Designing an antibody Fv against an RmlC-type cupin

The target is an RmlC-type cupin domain-containing protein from Pseudomonadota: MIVDENMPNLADIKPEDRRVSNIRNGKFVTLISDGVEDGSVLQLNDDKPLGTGFHIYRMAAGETTVAHQHASDEEFYIIEGDIIDHDVTRYGAGDLVWLRKGTEHTSYSPNGCLIVVYLEA

The starting binder has a heavy chain (HC) and a light chain (LC), each numbered sequentially: VH: EVQLVQSGAEVKKPGESLKISCKGSGYTSKHNFIGWVRQMPGKGLEWMGIINVNYGASRYSPSFQGQVTISADKSITTAYLQWSSLKASDTAMYYCARLGEGNGFHYWGQGTLVTVSS VL: DIVMTQTPLSSPVTLGQPASISCRSSQSLSGEFVNSGVSWLQQRPGQPPRLLIYDVSNRFSGVPDRFSGSGAGTDFTLKISRVEAEDVGVYYCMQGVGQPPTFGGGTKVEIK

Predicted structure:
């Protein structure tokens, strides 16, 4: 975008076109996969199925994820905590991770974790 | 109720091979992370490596990479620690322990004393 | 590797008196949203280690309430409110936040 010296007059973003939440007080919703609890998510875009698209994912300490094969790439960033994949690969705070579509994994979180996830449905 | 039972003490000579075991019971889980810890005579605890018994994948401390082999047999819920050629400096107590919540080793085996002398 | 520095190396204590063991990590282990991953182990003479405290302050099953853990950041403490004869042994702190997991050097508790 090129900014003109005479700044254009911009309309306010309508309340229905903006959602904001903070991880400190946002409402996390339990994610159910194959009939079992699979962590919880903070997801603002309700046009996407829960646990897909862009969301924040949370695991409690000592919990595991439900294994499933991804139909698309999965990308995530570790905000805090840790995750150990079944092949003993460990991710910690600050790690940016990309998993190619078709991979399958299940993970354990000894400390619990809070991560940003992008996953297409 | 959770138990880790290790194989018995071993007396070996330098250059011999050895495989010791750690059998788990009393739990079910999608993951079964078993770590191996060395305690040299009169010394503290040293982490050697870890294995997911359910999937067979292992990872080593840099100090032990290439020095030992960690493996598992999921069908009997057993982890193994193995040397291809023992040295006198391998004389130590070896423990297995199961990783749990809070990154604690919640359950420990009784230990396997390995003595290597000529 | 995260270094866990444990003090004192030896703690001779009169029966019924308190004991306090410190562990300092080379980098902060505290999180705002998740557990810190610091645990404490007891190794009685001739026995395997056993877990006392996980996640800084949670007593493991069967551990007497005279044992308590606390701390944040880089500084962590195990306290025994009244030392009993059965508490003789070596105590280790451990972190599992970073790779690899690492132990403190140990503190020997003994009755004087």
């Amino acid at each position: 975008m090129i900014v003109d010296e005479n700044m254009p007059n911009l309309a306010d973003i309508k309340p229905e076109d903006r959602r904001v939440s903070n991880i400190r007080n946002g409402k996390f919703v339990t994610l159910i996969s194959d009939g079992v609890e699979d962590g919880s998510v903070l997801q603002l875009n309700d046009d996407k199925p829960l646990g897909t698209g862009f969301h924040i994912y949370r695991m409690a300490a000592g919990e595991t994820t439900v294994a499933h094969q991804h139909a698309s790439d999965e990308e995530f960033y570790i905000i805090e905590g840790d995750i150990i994949d079944h092949d003993v690969t460990r991710y910690g705070a600050g790690d940016l991770v990309w998993l190619r579509k078709g991979t399958e994994h299940t993970s354990y979180s000894p400390n619990g974790c809070l991560i940003v996830v992008y996953l297409e449905a | 109720e959770v138990q880790l039972v290790q194989s018995g003490a071993e007396v070996k000579k330098p250059g011999e091979s050895l495989k010791i075991s750690c059998k788990g019971s009393g739990y079910t889980s999608k993951h079964n992370f078993i770590g191996w810890v060395r305690q040299m005579p009169g010394k503290g605890l040293e982490w050697m490596g870890i294995i997911n018994v359910n999937y067979g994948a292992s990872r080593y401390s840099p100090s032990f990479q290439g020095q030992v082999t960690i493996s598992a047999d999921k069908s009997i819920t057993t982890a193994y620690l193995q040397w291809s050629s023992l040295k006198a400096s391998d004389t130590a107590m070896y423990y297995c322990a199961r990783l749990g919540e809070g990154n604690g080793f919640h359950y420990w085996g009784q230990g396997t004393l390995v003595t290597v002398s000529s | 590797d995260i270094v866990m520095t444990q003090t004192p190396l030896s703690s001779p204590v009169t029966l019924g008196q308190p004991a306090s063991i410190s562990c300092r990590s080379s980098q902060s282990l505290s999180g705002e949203f998740v557990n810190s991953g610091v645990s404490w182990l007891q190794q009685r003479p001739g026995q395997p280690p056993r877990l006392l405290i996980y996640d800084v302050s949670n007593r493991f099953s069967g551990v007497p309430d005279r044992f308590s853990g606390s701390g944040a950041g880089t500084d962590f403490t195990l306290k025994i409110s009244r030392v009993e004869a059965e508490d003789v042994g070596v105590y280790y702190c451990m972190q599992g936040v970073g790779q690899p997991p690492t132990f403190g050097g140990g503190t020997k508790v003994e009755i004087k």

Every structure and binding outcome here comes from prediction, and none has been measured.

Problem: What is the predicted binding outcome of LC F33M?

Solution: Predicted binding is impaired, so the starting design stays. Methionine keeps the ring's contacts with target I23, R24 and L114, and the backbone hydrogen bond to target E80 survives. However, it no longer rests against E80, and LC E32 now lies close to that like charge. The broad aromatic ring probably fills this patch better than a flexible chain.

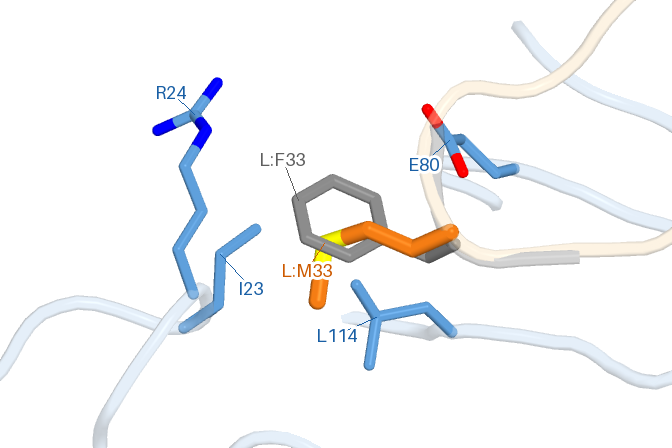
LC F33M is shown with the old side chain in gray, the new one in orange, and target I23, R24, E80 and L114 in blue. Each close-up shows one of several predicted models, with close polar atoms joined by dashes; the text follows the consensus of the predictions, so the two can differ.

Problem: With LC G31K, does the binder become less sticky toward the target?

Solution: No, it is predicted to be stickier, and the change is carried forward. Glycine only grazes target E80, whereas lysine lies against it, plausibly helped by their opposite charges. Elsewhere, LC N35 gains contact with target N111, and HC N103 loses a hydrogen bond to target R90.

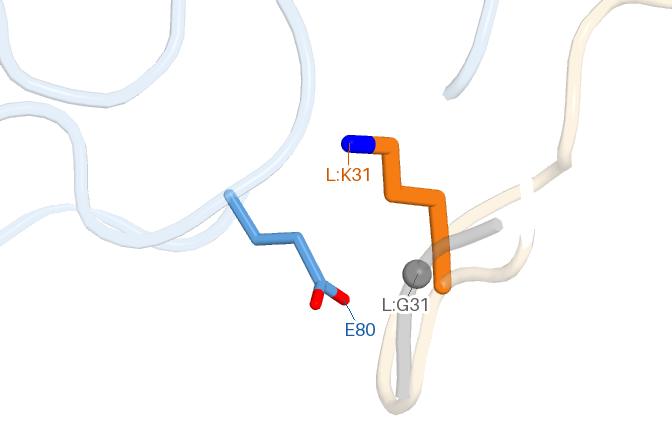
LC G31K is shown beside target E80.

Problem: How do HC F33H, HC Y55Q and LC V97T together affect the favourability of binding?

Solution: Computed favourability falls far below that of the best design so far, and the changes are dropped. HC H33 keeps target Y108 but loses I84 and V88, while HC Q55 keeps target H86 but loses T106. LC 97 retains its backbone hydrogen bond to target R90. Lost hydrophobic contact is a likely cause, though no single change can be blamed.

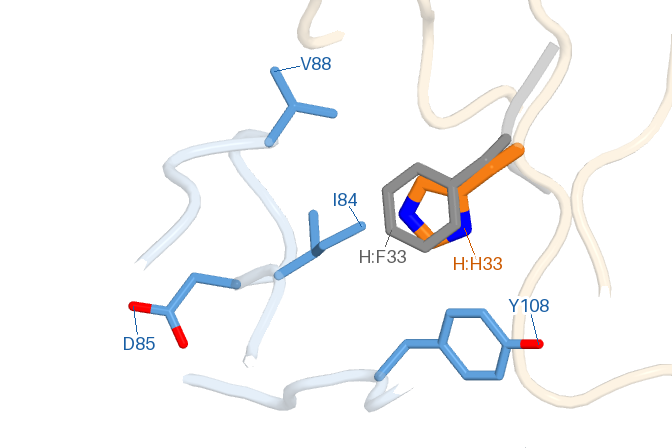
HC F33H is shown with target I84, D85, V88 and Y108.

Problem: Do HC N52P, LC F33A and LC G96L make this a weaker binder?

Solution: Yes, it is predicted to be far weaker, and the variant is discarded. It cannot be placed reliably on the target, so only the old contacts can guide us. Proline cannot donate the hydrogen bond from HC N52 to the backbone of target H86. Alanine removes the ring that meets target I23, R24, E80 and L114, and leucine adds bulk near target D82, R90 and N111. Any of these could contribute.

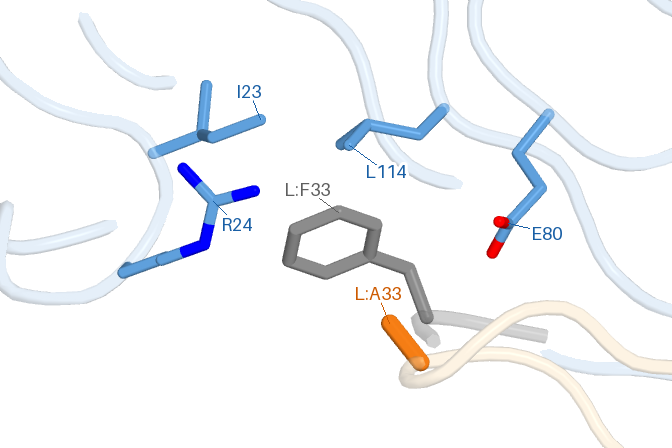
LC F33A is shown near target I23, R24, E80 and L114, with the variant laid onto the earlier design's pose.

Problem: How would you characterise the binding outcome of LC Q99H?

Solution: Predicted binding is essentially unchanged, so glutamine stays. Both side chains lean on target R90, suggesting that this contact tolerates different shapes. Shifts elsewhere, including a hydrogen bond to target N111 gained by LC G96 and lost by HC N103, bring no net benefit.

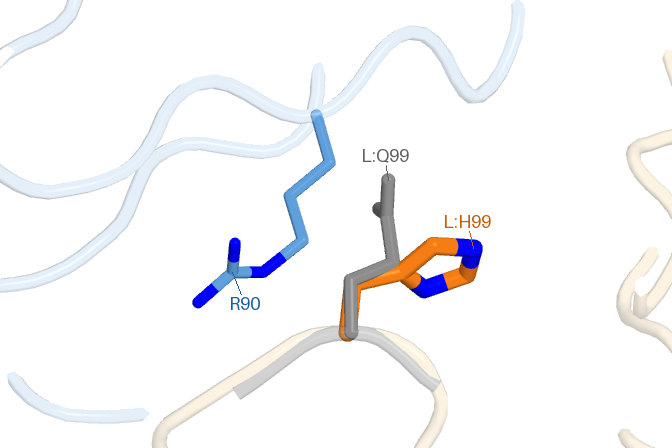
LC Q99H is shown beside target R90.

Problem: Is the binder less sticky with LC G37L?

Solution: Yes, it is modelled as much less sticky, and glycine stays. Glycine scarcely reaches target N111. Leucine presses against it, but HC N103 loses its hydrogen bond to the same residue. The added bulk may disturb this polar site.

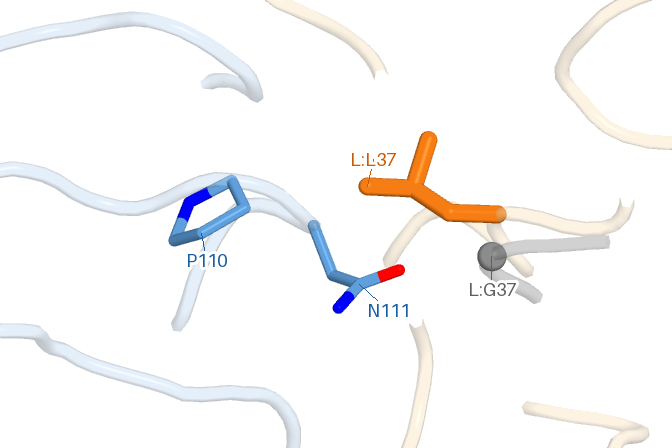
LC G37L is shown with target P110 and N111.

Problem: What does HC N103S do to the favourability of binding?

Solution: Computed favourability goes up, and serine joins LC K31 in the best design so far. Asparagine hydrogen bonds to target D82 and N111, while serine keeps only the bond to N111. A smaller polar group may fit more comfortably, but the contacts alone do not explain the gain.

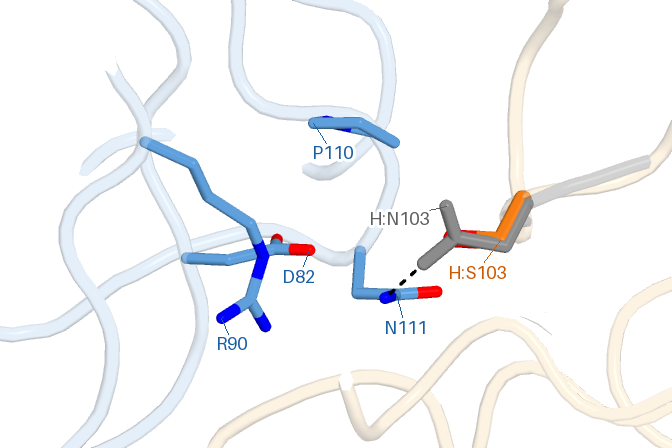
HC N103S is shown with target D82, R90, P110 and N111.

Problem: Does HC A57G make a weaker binder?

Solution: No, it is predicted to be about equivalent, and alanine stays. Removing the methyl group loosens the contact with target D87. Meanwhile HC R59 gains contact with target R90, which may compensate.

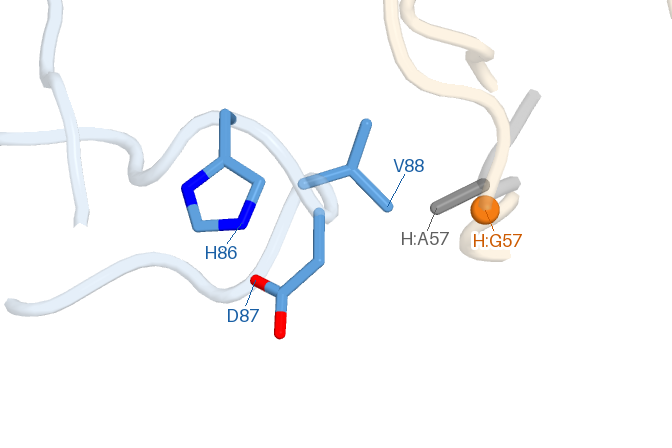
HC A57G is shown with target H86, D87 and V88.

Problem: What binding outcome would you expect from HC H31S?

Solution: Predicted binding is about the same, so histidine stays. Histidine touches target T64, H86, T106, S107 and Y108 and hydrogen bonds to T106. Serine keeps Y108 and hydrogen bonds to T64 instead, while HC L99 also settles against target Y108. A well-connected residue can apparently be replaced when other contacts make up for it.

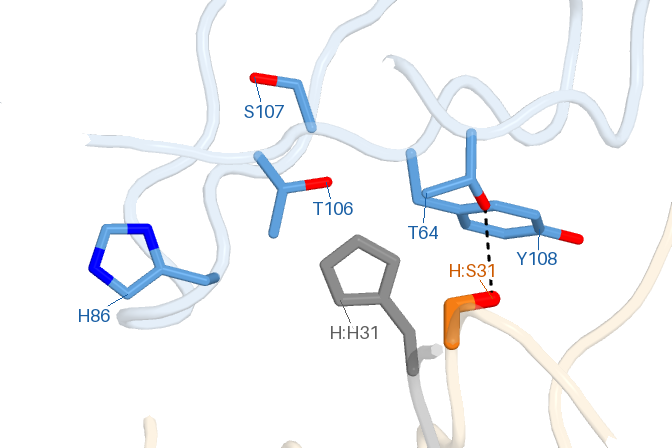
HC H31S is shown with target T64, H86, T106, S107 and Y108.

Problem: With HC I51L, HC L99I and HC G100R, does the binder lose stickiness?

Solution: Yes, it is predicted to be less sticky, and none of the changes is kept. HC 51 still only brushes target V88, and HC 99 loses its faint contact with target I84, Y108 and P110. Arginine engages target Y108 and P110 no better than glycine. Contacts also lapse between HC E101 and target G62, and between LC E32 and target R24, so the harm may be indirect.

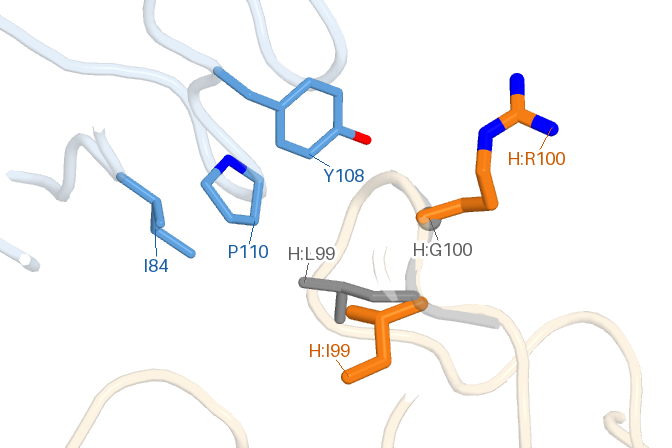
HC G100R and HC L99I are shown with target I84, Y108 and P110.

Problem: How is the favourability of binding affected by HC S58A?

Solution: In the prediction it hardly moves, and serine stays. Either residue only skims target V88, so the hydroxyl seems to contribute little.

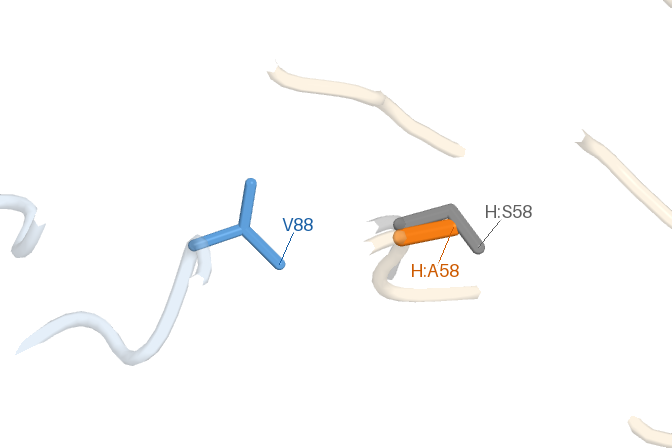
HC S58A is shown beside target V88.

Problem: Do HC A57G, LC N35S and LC Q99D together weaken the binder?

Solution: No, it is in fact predicted to be stronger, and all three changes are carried forward. LC S35 preserves asparagine's contact and backbone hydrogen bond with target N111. LC D99 lies against target R90 as glutamine does, but offers a complementary charge. HC G57 again eases away from target D87 as HC R59 meets target R90. Since A57G alone is neutral, the LC changes or the combination probably account for the gain.

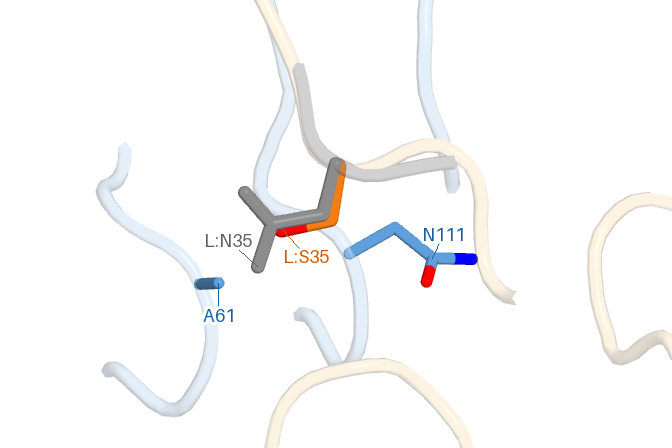
LC N35S is shown with target A61 and N111.

Problem: What is the binding outcome of LC K31R?

Solution: Modelled binding roughly matches the best design so far, so lysine stays. Both residues lie against target E80, suggesting that either long, positive side chain serves.

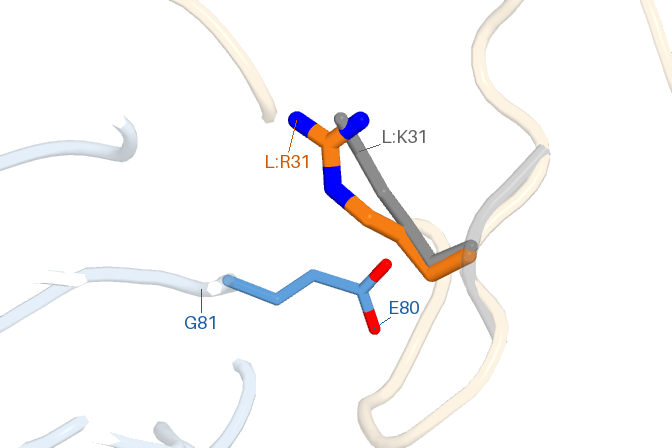
LC K31R is shown with target E80 and G81.

Problem: Is the variant with HC G102K, LC S35D and LC D99P less sticky?

Solution: Yes, it is predicted to be far less sticky, and it is set aside. HC 102 loses its backbone hydrogen bond to target P110, which pairs with HC S103 instead, and HC E101 leaves target A61 and G62. This suggests a rearranged CDR-H3 loop. LC D35 still holds target N111, and LC P99 still touches target R90, though without the negative charge. The separate effects cannot be untangled.

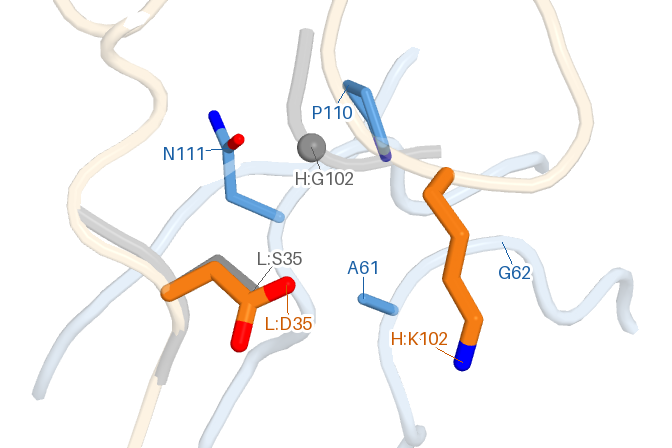
LC S35D and HC G102K are shown with target A61, G62, P110 and N111.

Problem: How does LC G37N affect the favourability of binding?

Solution: Computed favourability goes down, and glycine stays. Asparagine, like glycine, hardly reaches target N111, and HC E101 loses contact with target G62. With leucine also faring badly, this position probably needs glycine's small size or backbone freedom.

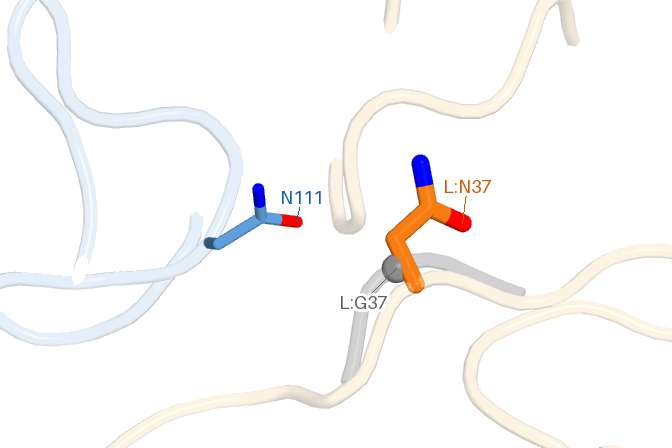
LC G37N is shown beside target N111.

Problem: Does LC V34Q make this a weaker binder?

Solution: Yes, it is predicted to be weaker, so valine stays. Glutamine keeps the contacts with target E80 and G81 and adds a hydrogen bond to the G81 backbone, but gives up target G112 and C113. Valine's compact, nonpolar fit seems to be worth more than the new bond.

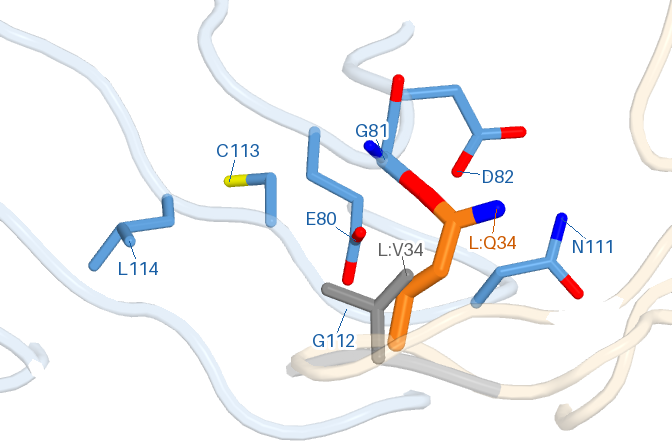
LC V34Q is shown with target residues including E80, G81, G112 and C113.

The best design overall carries HC A57G and N103S with LC G31K, N35S and Q99D. Its interface is confidently modelled, and it is predicted to bind far better than the start.

Its sequence is: VH: EVQLVQSGAEVKKPGESLKISCKGSGYTSKHNFIGWVRQMPGKGLEWMGIINVNYGGSRYSPSFQGQVTISADKSITTAYLQWSSLKASDTAMYYCARLGEGSGFHYWGQGTLVTVSS VL: DIVMTQTPLSSPVTLGQPASISCRSSQSLSKEFVSSGVSWLQQRPGQPPRLLIYDVSNRFSGVPDRFSGSGAGTDFTLKISRVEAEDVGVYYCMQGVGDPPTFGGGTKVEIK

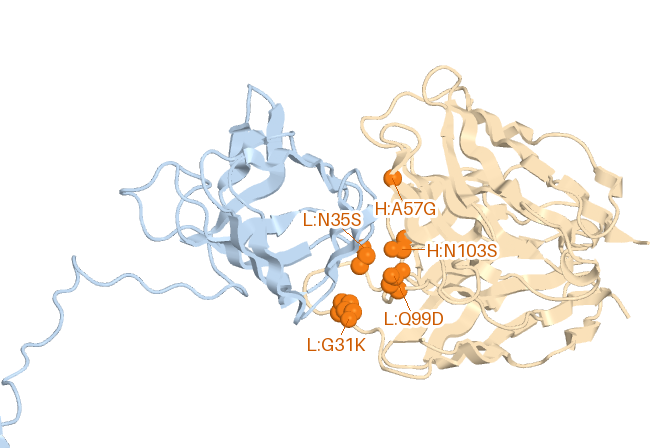
The final complex is shown with the target in pale blue, the binder in pale orange, and the side chains that differ from the start as orange spheres.

What, then, does this target want? The predictions favour aromatic and nonpolar contacts from both chains. LC F33 covers target I23, R24 and L114, and compact LC V34 fits against target G81, G112 and C113. HC F33 meets target I84, V88 and Y108, and HC Y55 meets target H86 and T106, although these two rings are only tested together.

Around them, the favoured design offers complementary charges: lysine or arginine at LC 31 by target E80, LC E32 in a salt bridge with target R24, and, less certainly, aspartate at LC 99 by target R90. Near target P110 and N111, the predictions favour small residues, most clearly serine at HC 103 and glycine at LC 37, with backbone hydrogen bonds from HC G102 and LC S35. HC 31, 57 and 58 tolerate the smaller residues tried.

The predictions argue against adding bulk around target P110 and N111, giving up the rings at HC 33, HC 55 and LC 33, or trading a close nonpolar fit for an extra hydrogen bond.